An antibody Fv against Cohnella candidum GTP cyclohydrolase

The starting design is an antibody Fv whose heavy and light loops sit around a short helix of its target, GTP cyclohydrolase from Cohnella candidum. All structures and binding effects described here are model predictions, not experimental findings.

Target sequence: MFVISLKYKVPIQQVEHHLEAHRAFLEKYYANGHFLLSGRKVPRTGGLIVASGSDRDEIERIIAQDPFYVHQIADYEVTEFEPTQWDVRLDSMINSKE

Starting design: VH: EVQLQESGAELMKPGASVKISCKATGYTFTDYGMEWIKQRPGHSLEWIGEINPADGQTYYNEKVKGKVTFTADASSNTAYMQLSSLTSEDSAVYYCARLSSSGDYWGQGTTLTVSS VL: DIELTQSPATLSVTPGDSVSLSCRASQSIGRDLHWYQQKSHESPRLLIKYASQLASGIPSRFSGSGSGTDFTLSINSVETEDFGVYFCQQDYNFLLTFGGGTKLDIK

The two are predicted to dock like this:
Amino acid sequence: MFVISLKYKVPIQQVEHHLEAHRAFLEKYYANGHFLLSGRKVPRTGGLIVASGSDRDEIERIIAQDPFYVHQIADYEVTEFEPTQWDVRLDSMINSKE
Amino acid sequence: EVQLQESGAELMKPGASVKISCKATGYTFTDYGMEWIKQRPGHSLEWIGEINPADGQTYYNEKVKGKVTFTADASSNTAYMQLSSLTSEDSAVYYCARLSSSGDYWGQGTTLTVSS
Amino acid sequence: DIELTQSPATLSVTPGDSVSLSCRASQSIGRDLHWYQQKSHESPRLLIKYASQLASGIPSRFSGSGSGTDFTLSINSVETEDFGVYFCQQDYNFLLTFGGGTKLDIK
């Protein structure tokens, strides 16, 4: 699994400008099962995306499609981790194929 | 219900400094950027820059680099703009604004007059 | 800087007339152009976002069109409350710029 951390590098008004397109990108990758959840950092300095899989090159290709990446809105940090403990409510997500 | 309340009019001498405040109510102050905009009499609007109240990150129009400093105080929901080394070119109305894809909100404007 | 050139500088009309205001960008900005109204001694108010989208609470007599470098604000059947100055503004990049304004005056 991956944690994708976004740090904004432009004024918030530019983030707002691209936000609708970014949300459409997220919906696409939720629908195809790559993204599990995402949200705004608190305080609002960036965002976070939790993604399934173990293929880092695929995650990098997905990030390249993000309007926030294309328009240089944020810097991305990708951390891969292997889940070893979780709440039972997440069993189907953690044990899903691929 | 979103309101931006600016500090009152200022009459200043050349070479002085002034600090204009913008108090935000009706929304979570740290969720949005605060823009500062200058309008001289008979001129258009000029974007000065933005502060992100969440972390204090600032962006300035290059034309005002060294003239202007933004700060924000999350405990009082107030953004500040300090102008230094005032000249007659700094005489203007200064707006704080929250500009986003969902709408715009503007302060009432702060009139700054710099005269000898 | 992306320069926005508005024309005409002043437009004198009678209430009930229909008018068009022009804004030209110094480079292509897609649809990243917004229109504001400013009445005397008031703050600006957003009218049109993204070239053609009517802002919340704005009467349908206002409309916008254009893309790239040429943009138009149209007012169908001007009302007395519409007199004031109209500005275009771009956010194609984060250095926001505004046009010089068009003053809409009563004839």

Numbering is sequential along each chain. Antibody residues are marked heavy or light, and unmarked residues are the target's. The light chain meets Gln13, Gln14 and His17 on the helix and the preceding Pro11. The heavy chain covers Lys9 through Gln13, Glu16, Arg40 and the loop from Pro43 to Thr45. Each design adds swaps to the parent sequence, the best one so far.

Heavy Tyr59 lies against Lys9, Val10 and Pro11, hydrogen bonding to the backbone of the first two. Would heavy Y59D be worth keeping? No, predicted binding declines. The model finds no reliable pose, perhaps because a short, charged aspartate cannot cover this loop as the ring does.

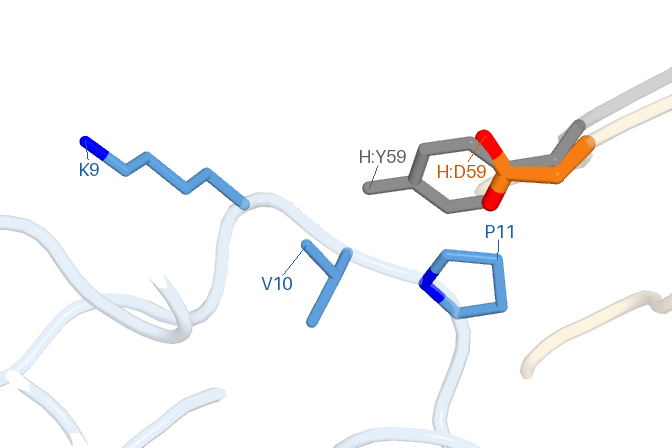
Heavy Y59D beside Lys9, Val10 and Pro11, with the old side chain gray, the new one orange and the target's residues blue. These views use one predicted model apiece and draw its polar contacts as dashes; only those that persist from model to model count as bonds in the text.

Heavy Thr30 grazes Arg44, and heavy Glu35 rests on Gln13. After heavy T30D/E35F, how well does the antibody bind? Probably less well, and its placement becomes uncertain. A bulky ring may crowd the polar Gln13, but neither swap is tested alone.

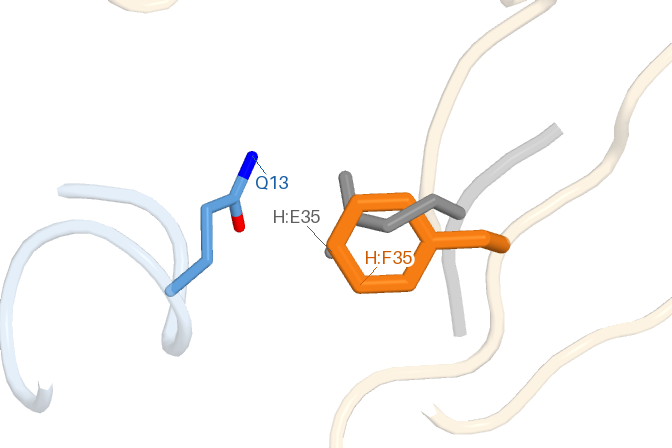
Heavy E35F beside Gln13.

Heavy Asp31 forms a salt bridge with Arg40, and its backbone hydrogen bonds to Arg44. How does heavy D31Y look for binding? Unremarkable, with predicted binding about level, so the parent stays. The backbone bond survives and heavy Ser101 gains one to Glu16. The lost salt bridge appears dispensable.

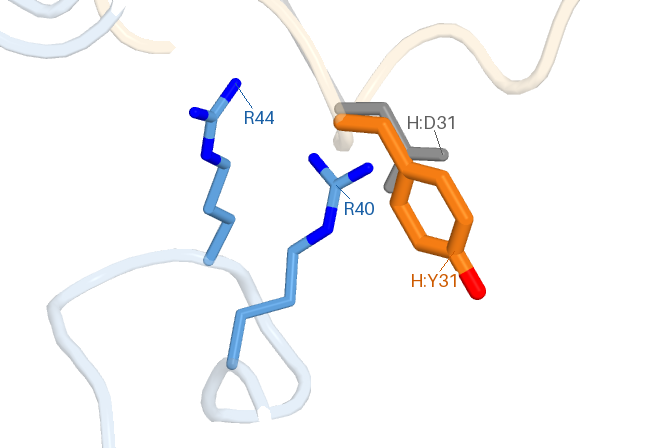
Heavy D31Y beside Arg40 and Arg44.

Heavy Ser101, in CDR-H3, only brushes Glu16. Does heavy S101Q weaken or strengthen the grip? Neither, by prediction, and serine stays. Glutamine leans on Glu16 and hydrogen bonds to its backbone, but the cost of ordering a flexible side chain may offset that gain.

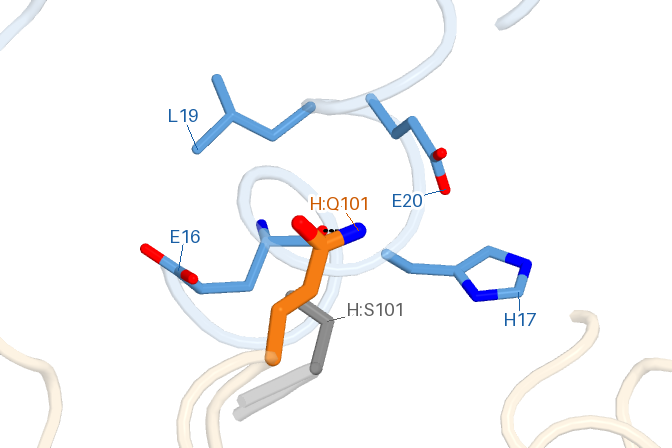
Heavy S101Q near Glu16, His17, Leu19 and Glu20.

Light Asp91, in CDR-L3, rests on His17 and bonds through its backbone to Gln14. Does light D91H improve affinity? Yes, predicted affinity rises greatly, and this becomes the parent sequence. Histidine keeps those contacts, packs against Gln13 and hydrogen bonds to its side chain and backbone. Heavy Tyr32 and Ser101 also engage Glu16, while heavy Tyr59 releases Lys9. A ring that both packs and hydrogen bonds seems well suited to this polar helix face.

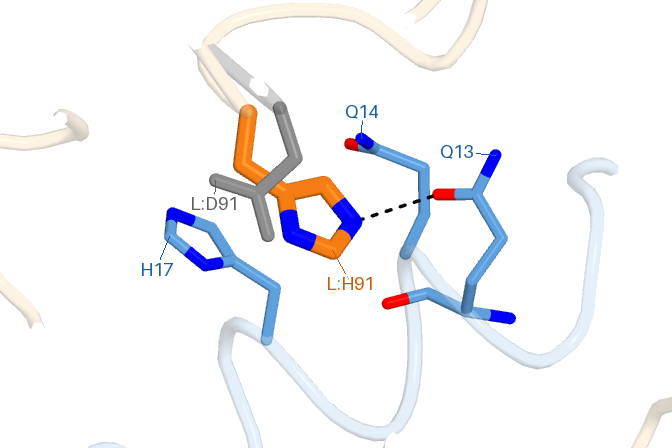
Light D91H beside Gln13, Gln14 and His17.

Heavy Ala54 sits against Pro43, and heavy Ser100 against Glu16. Is heavy A54K/S100A predicted to be the better binder? No, it is predicted worse. Both new residues keep those partners, but heavy Asp55 leaves Thr45 and the light chain's backbone bonds to Gln14 rearrange. Lysine may be unwelcome near Arg44, or the serine hydroxyl may be missed.

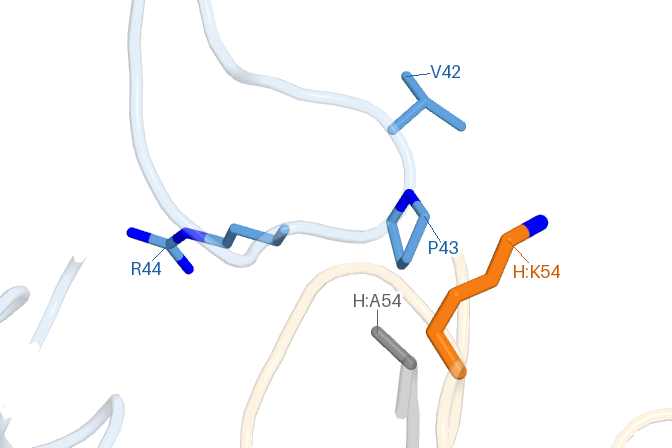
Heavy A54K beside Val42, Pro43 and Arg44.

Light Tyr50 packs against His17 and hydrogen bonds to its backbone, while the backbone of light Asn93 bonds to Gln14. Would light Y50N/N93H be worth keeping? Yes, modelled binding improves, and both swaps carry forward. Each new residue only skims its former partner, so the contacts explain neither the gain nor which swap supplies it.

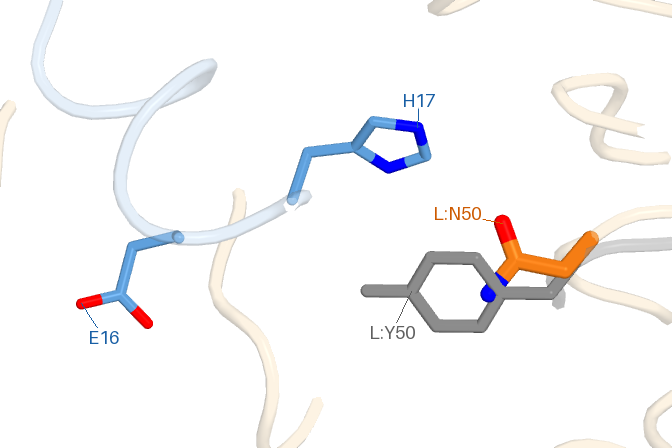
Light Y50N near Glu16 and His17.

Heavy Ala54, in CDR-H2, now touches both Pro43 and Arg44. After heavy A54G, how well does the antibody bind? Probably better, and glycine joins the parent sequence. It hardly reaches Pro43, but heavy Asp55 now packs there, and light Phe94 gains Val10. Losing the methyl group may let the loop settle more comfortably.

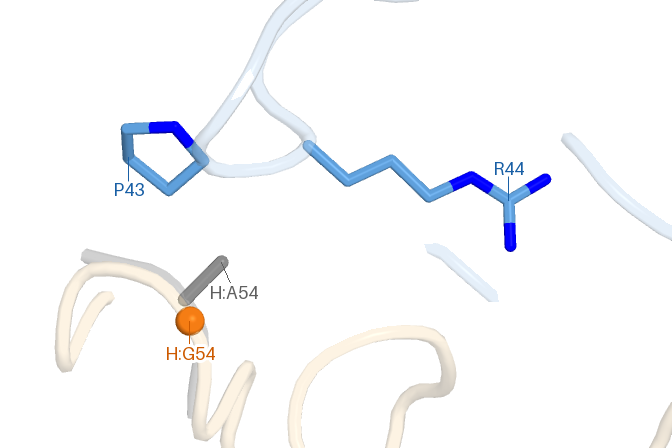
Heavy A54G beside Pro43 and Arg44.

Heavy Gly33 just reaches Ile12, while light His91 bonds to Gln13 and packs on it and His17. How does heavy G33A with light H91D look? Poor, as predicted binding deteriorates sharply. Alanine packs against Ile12 and aspartate bonds to Gln14 and His17, but the hold on Gln13 is gone. Reversing the earlier histidine gain is the likely cause, though alanine may contribute.

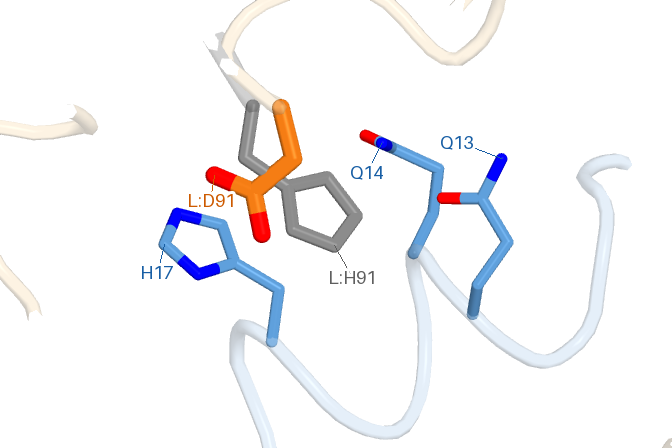
Light H91D beside Gln13, Gln14 and His17.

Heavy Gly54 makes only glancing contact with Pro43. Does heavy G54P weaken or strengthen the grip? It weakens it greatly in the model. Proline packs against Pro43, but heavy Asp55 loses that contact and light Phe94 loses Val10. The ring probably takes up room and stiffens the turn.

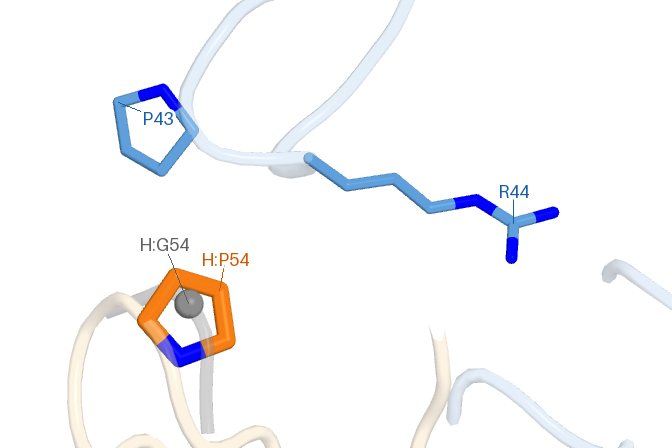
Heavy G54P beside Pro43 and Arg44.

Light Phe94 covers Val10, Pro11 and Gln14 and bonds through its backbone to Gln13, which light Leu96 also touches. Does light F94H/L96N improve affinity? No, predicted affinity drops steeply, and no convincing pose emerges. Making both residues polar plausibly removes important hydrophobic packing, though their shares cannot be separated.

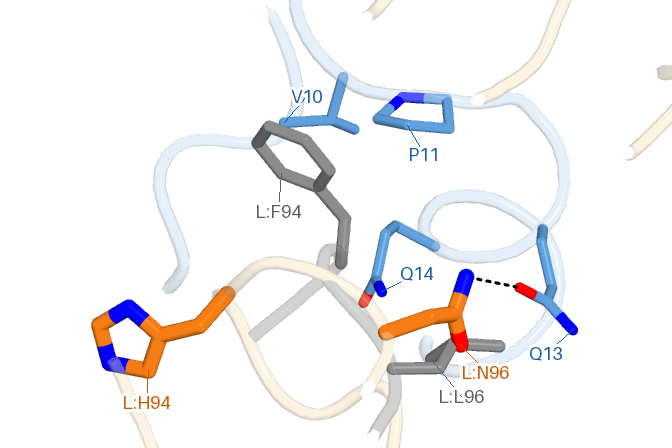
Light F94H/L96N near Val10, Pro11, Gln13 and Gln14.

Heavy Leu99 grazes Gln13 and Glu16. Heavy Ser101 now bonds to Glu16 through both backbone and side chain, and touches Leu19. Is heavy L99W/S101I predicted to bind better? No, it is predicted worse. Tryptophan adds no real contact. Isoleucine packs on Glu16 and Leu19 but lacks the side-chain bond, and light His91 loses its bonds to Gln13. Either swap could be responsible.

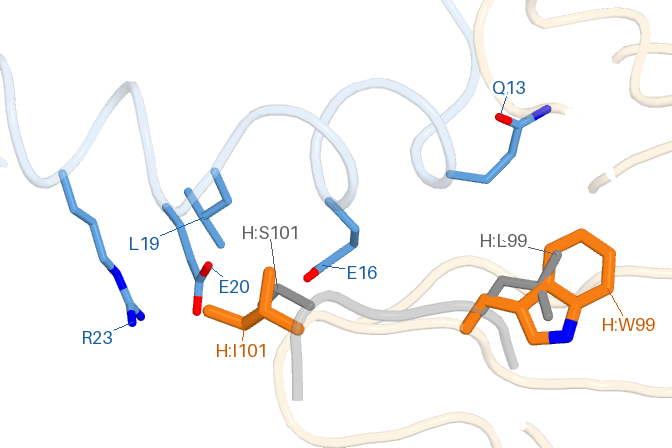
Heavy L99W/S101I near Gln13, Glu16, Leu19, Glu20 and Arg23.

Light Phe94 lays its ring across Val10, Pro11 and Gln14. Would light F94L be worth keeping? No, computed binding declines markedly. Leucine retains Pro11, Gln14 and the backbone bond to Gln13 but misses Val10, and light His91 shifts off Gln13. Hydrophobicity alone seems insufficient without the broad phenyl ring.

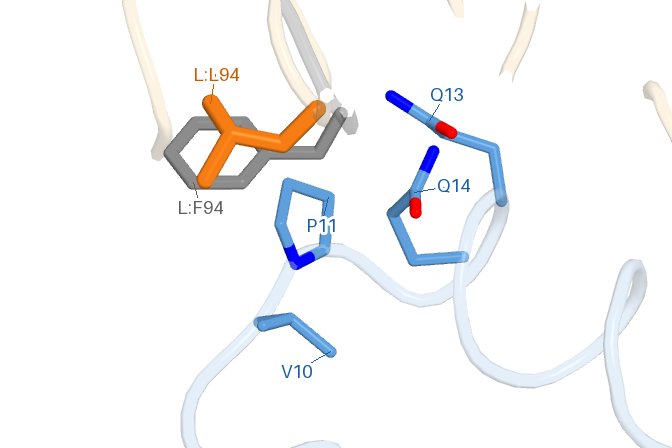
Light F94L beside Val10, Pro11, Gln13 and Gln14.

Heavy Gly33, in CDR-H1, lies at the edge of contact with Ile12. After heavy G33L, how well does the antibody bind? Probably far less well. The model cannot place it with confidence, which suggests there is no room for leucine at the start of the helix.

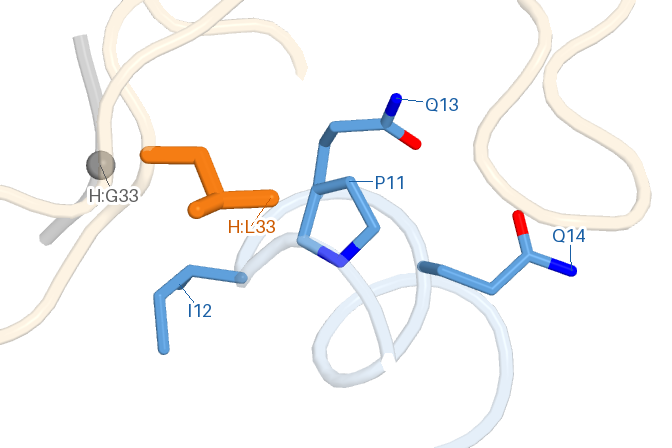
Heavy G33L laid onto the parent's pose, near Pro11, Ile12, Gln13 and Gln14.

Heavy Ser101 hydrogen bonds to Glu16 and rests against Leu19. How does heavy S101L look? Poor, with predicted binding reduced. Leucine keeps the backbone bond and packs on Leu19 and Glu20, but the side-chain bond vanishes and light His91 leaves Gln13. Since glutamine was tolerated in the starting design, lost polarity may matter more than added size.

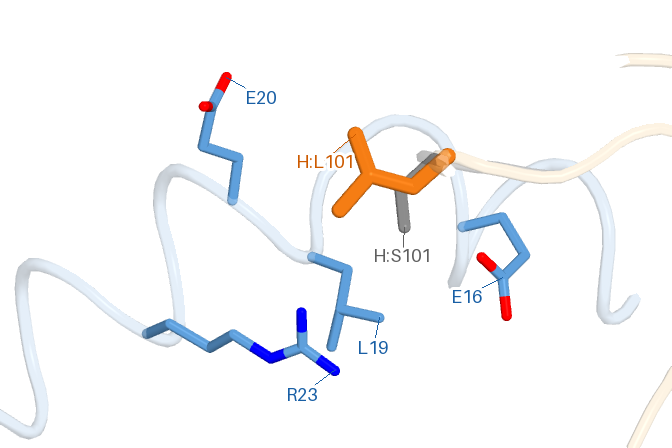
Heavy S101L near Glu16, Leu19, Glu20 and Arg23.

Heavy Ser100 packs against Glu16, alongside the bonds from heavy Ser101. Does heavy S100F/S101T weaken or strengthen the grip? It is predicted to weaken it greatly. Phenylalanine meets Gln13 instead, threonine touches Glu16 without bonding, and heavy Tyr32 loses Glu16. The combined bulk may disturb CDR-H3.

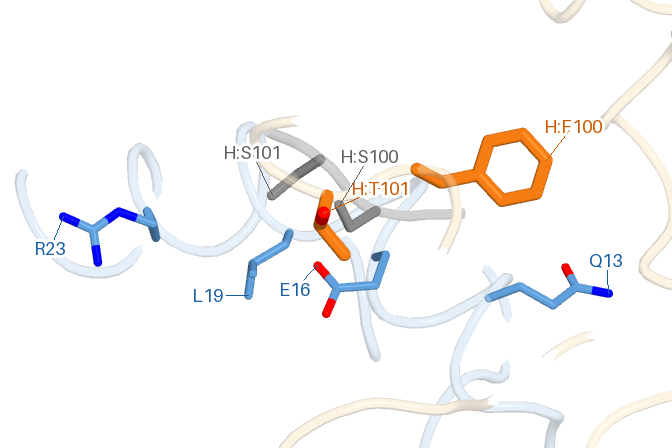
Heavy S100F/S101T near Gln13, Glu16, Leu19 and Arg23.

Heavy Gly54 sits just within reach of Pro43. Does heavy G54L improve affinity? No, expected affinity falls sharply. Leucine packs on Pro43, but heavy Asp55 loses it, and heavy Asn52 loses both Ile12 and its bond to the Arg44 backbone. As with proline, a side chain here seems to cost its neighbours more than it gains.

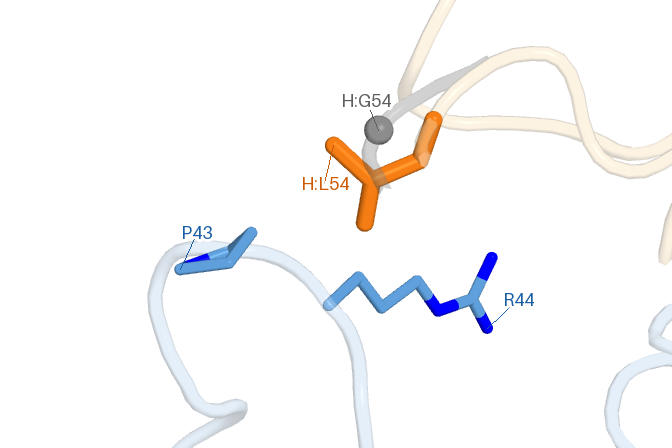
Heavy G54L beside Pro43 and Arg44.

The best design overall carries heavy A54G and light Y50N/D91H/N93H. It has a confidently modelled interface and is predicted to bind far better than the start.

Final design: VH: EVQLQESGAELMKPGASVKISCKATGYTFTDYGMEWIKQRPGHSLEWIGEINPGDGQTYYNEKVKGKVTFTADASSNTAYMQLSSLTSEDSAVYYCARLSSSGDYWGQGTTLTVSS VL: DIELTQSPATLSVTPGDSVSLSCRASQSIGRDLHWYQQKSHESPRLLIKNASQLASGIPSRFSGSGSGTDFTLSINSVETEDFGVYFCQQHYHFLLTFGGGTKLDIK

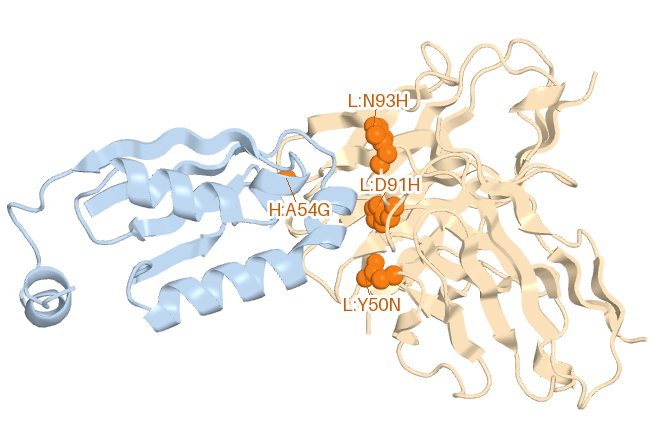
The final complex, with the target pale blue, the antibody pale orange and the side chains that differ from the start as orange spheres.

For this target, the predictions favor a close fit around Gln13 and the residues just before it. That means histidine at light 91 to hydrogen bond with Gln13, phenylalanine at light 94 across Val10 and Pro11, and tyrosine at heavy 59 on the same loop. Heavy Glu35, Glu50 and Asn52 and light Asp32 and Leu96 complete the site, though none is tested alone.

They also favor glycine at heavy 54 and 33, and a polar residue such as serine at heavy 101 beside Glu16. Light Asn50 and His93 are supported only as a pair, and the Arg40 salt bridge appears optional. They disfavor bulk at heavy 33 and 54, hydrophobic replacements for the CDR-H3 serines, and smaller side chains at heavy 59 or light 94. An added contact is not enough if it loosens the neighbouring ones.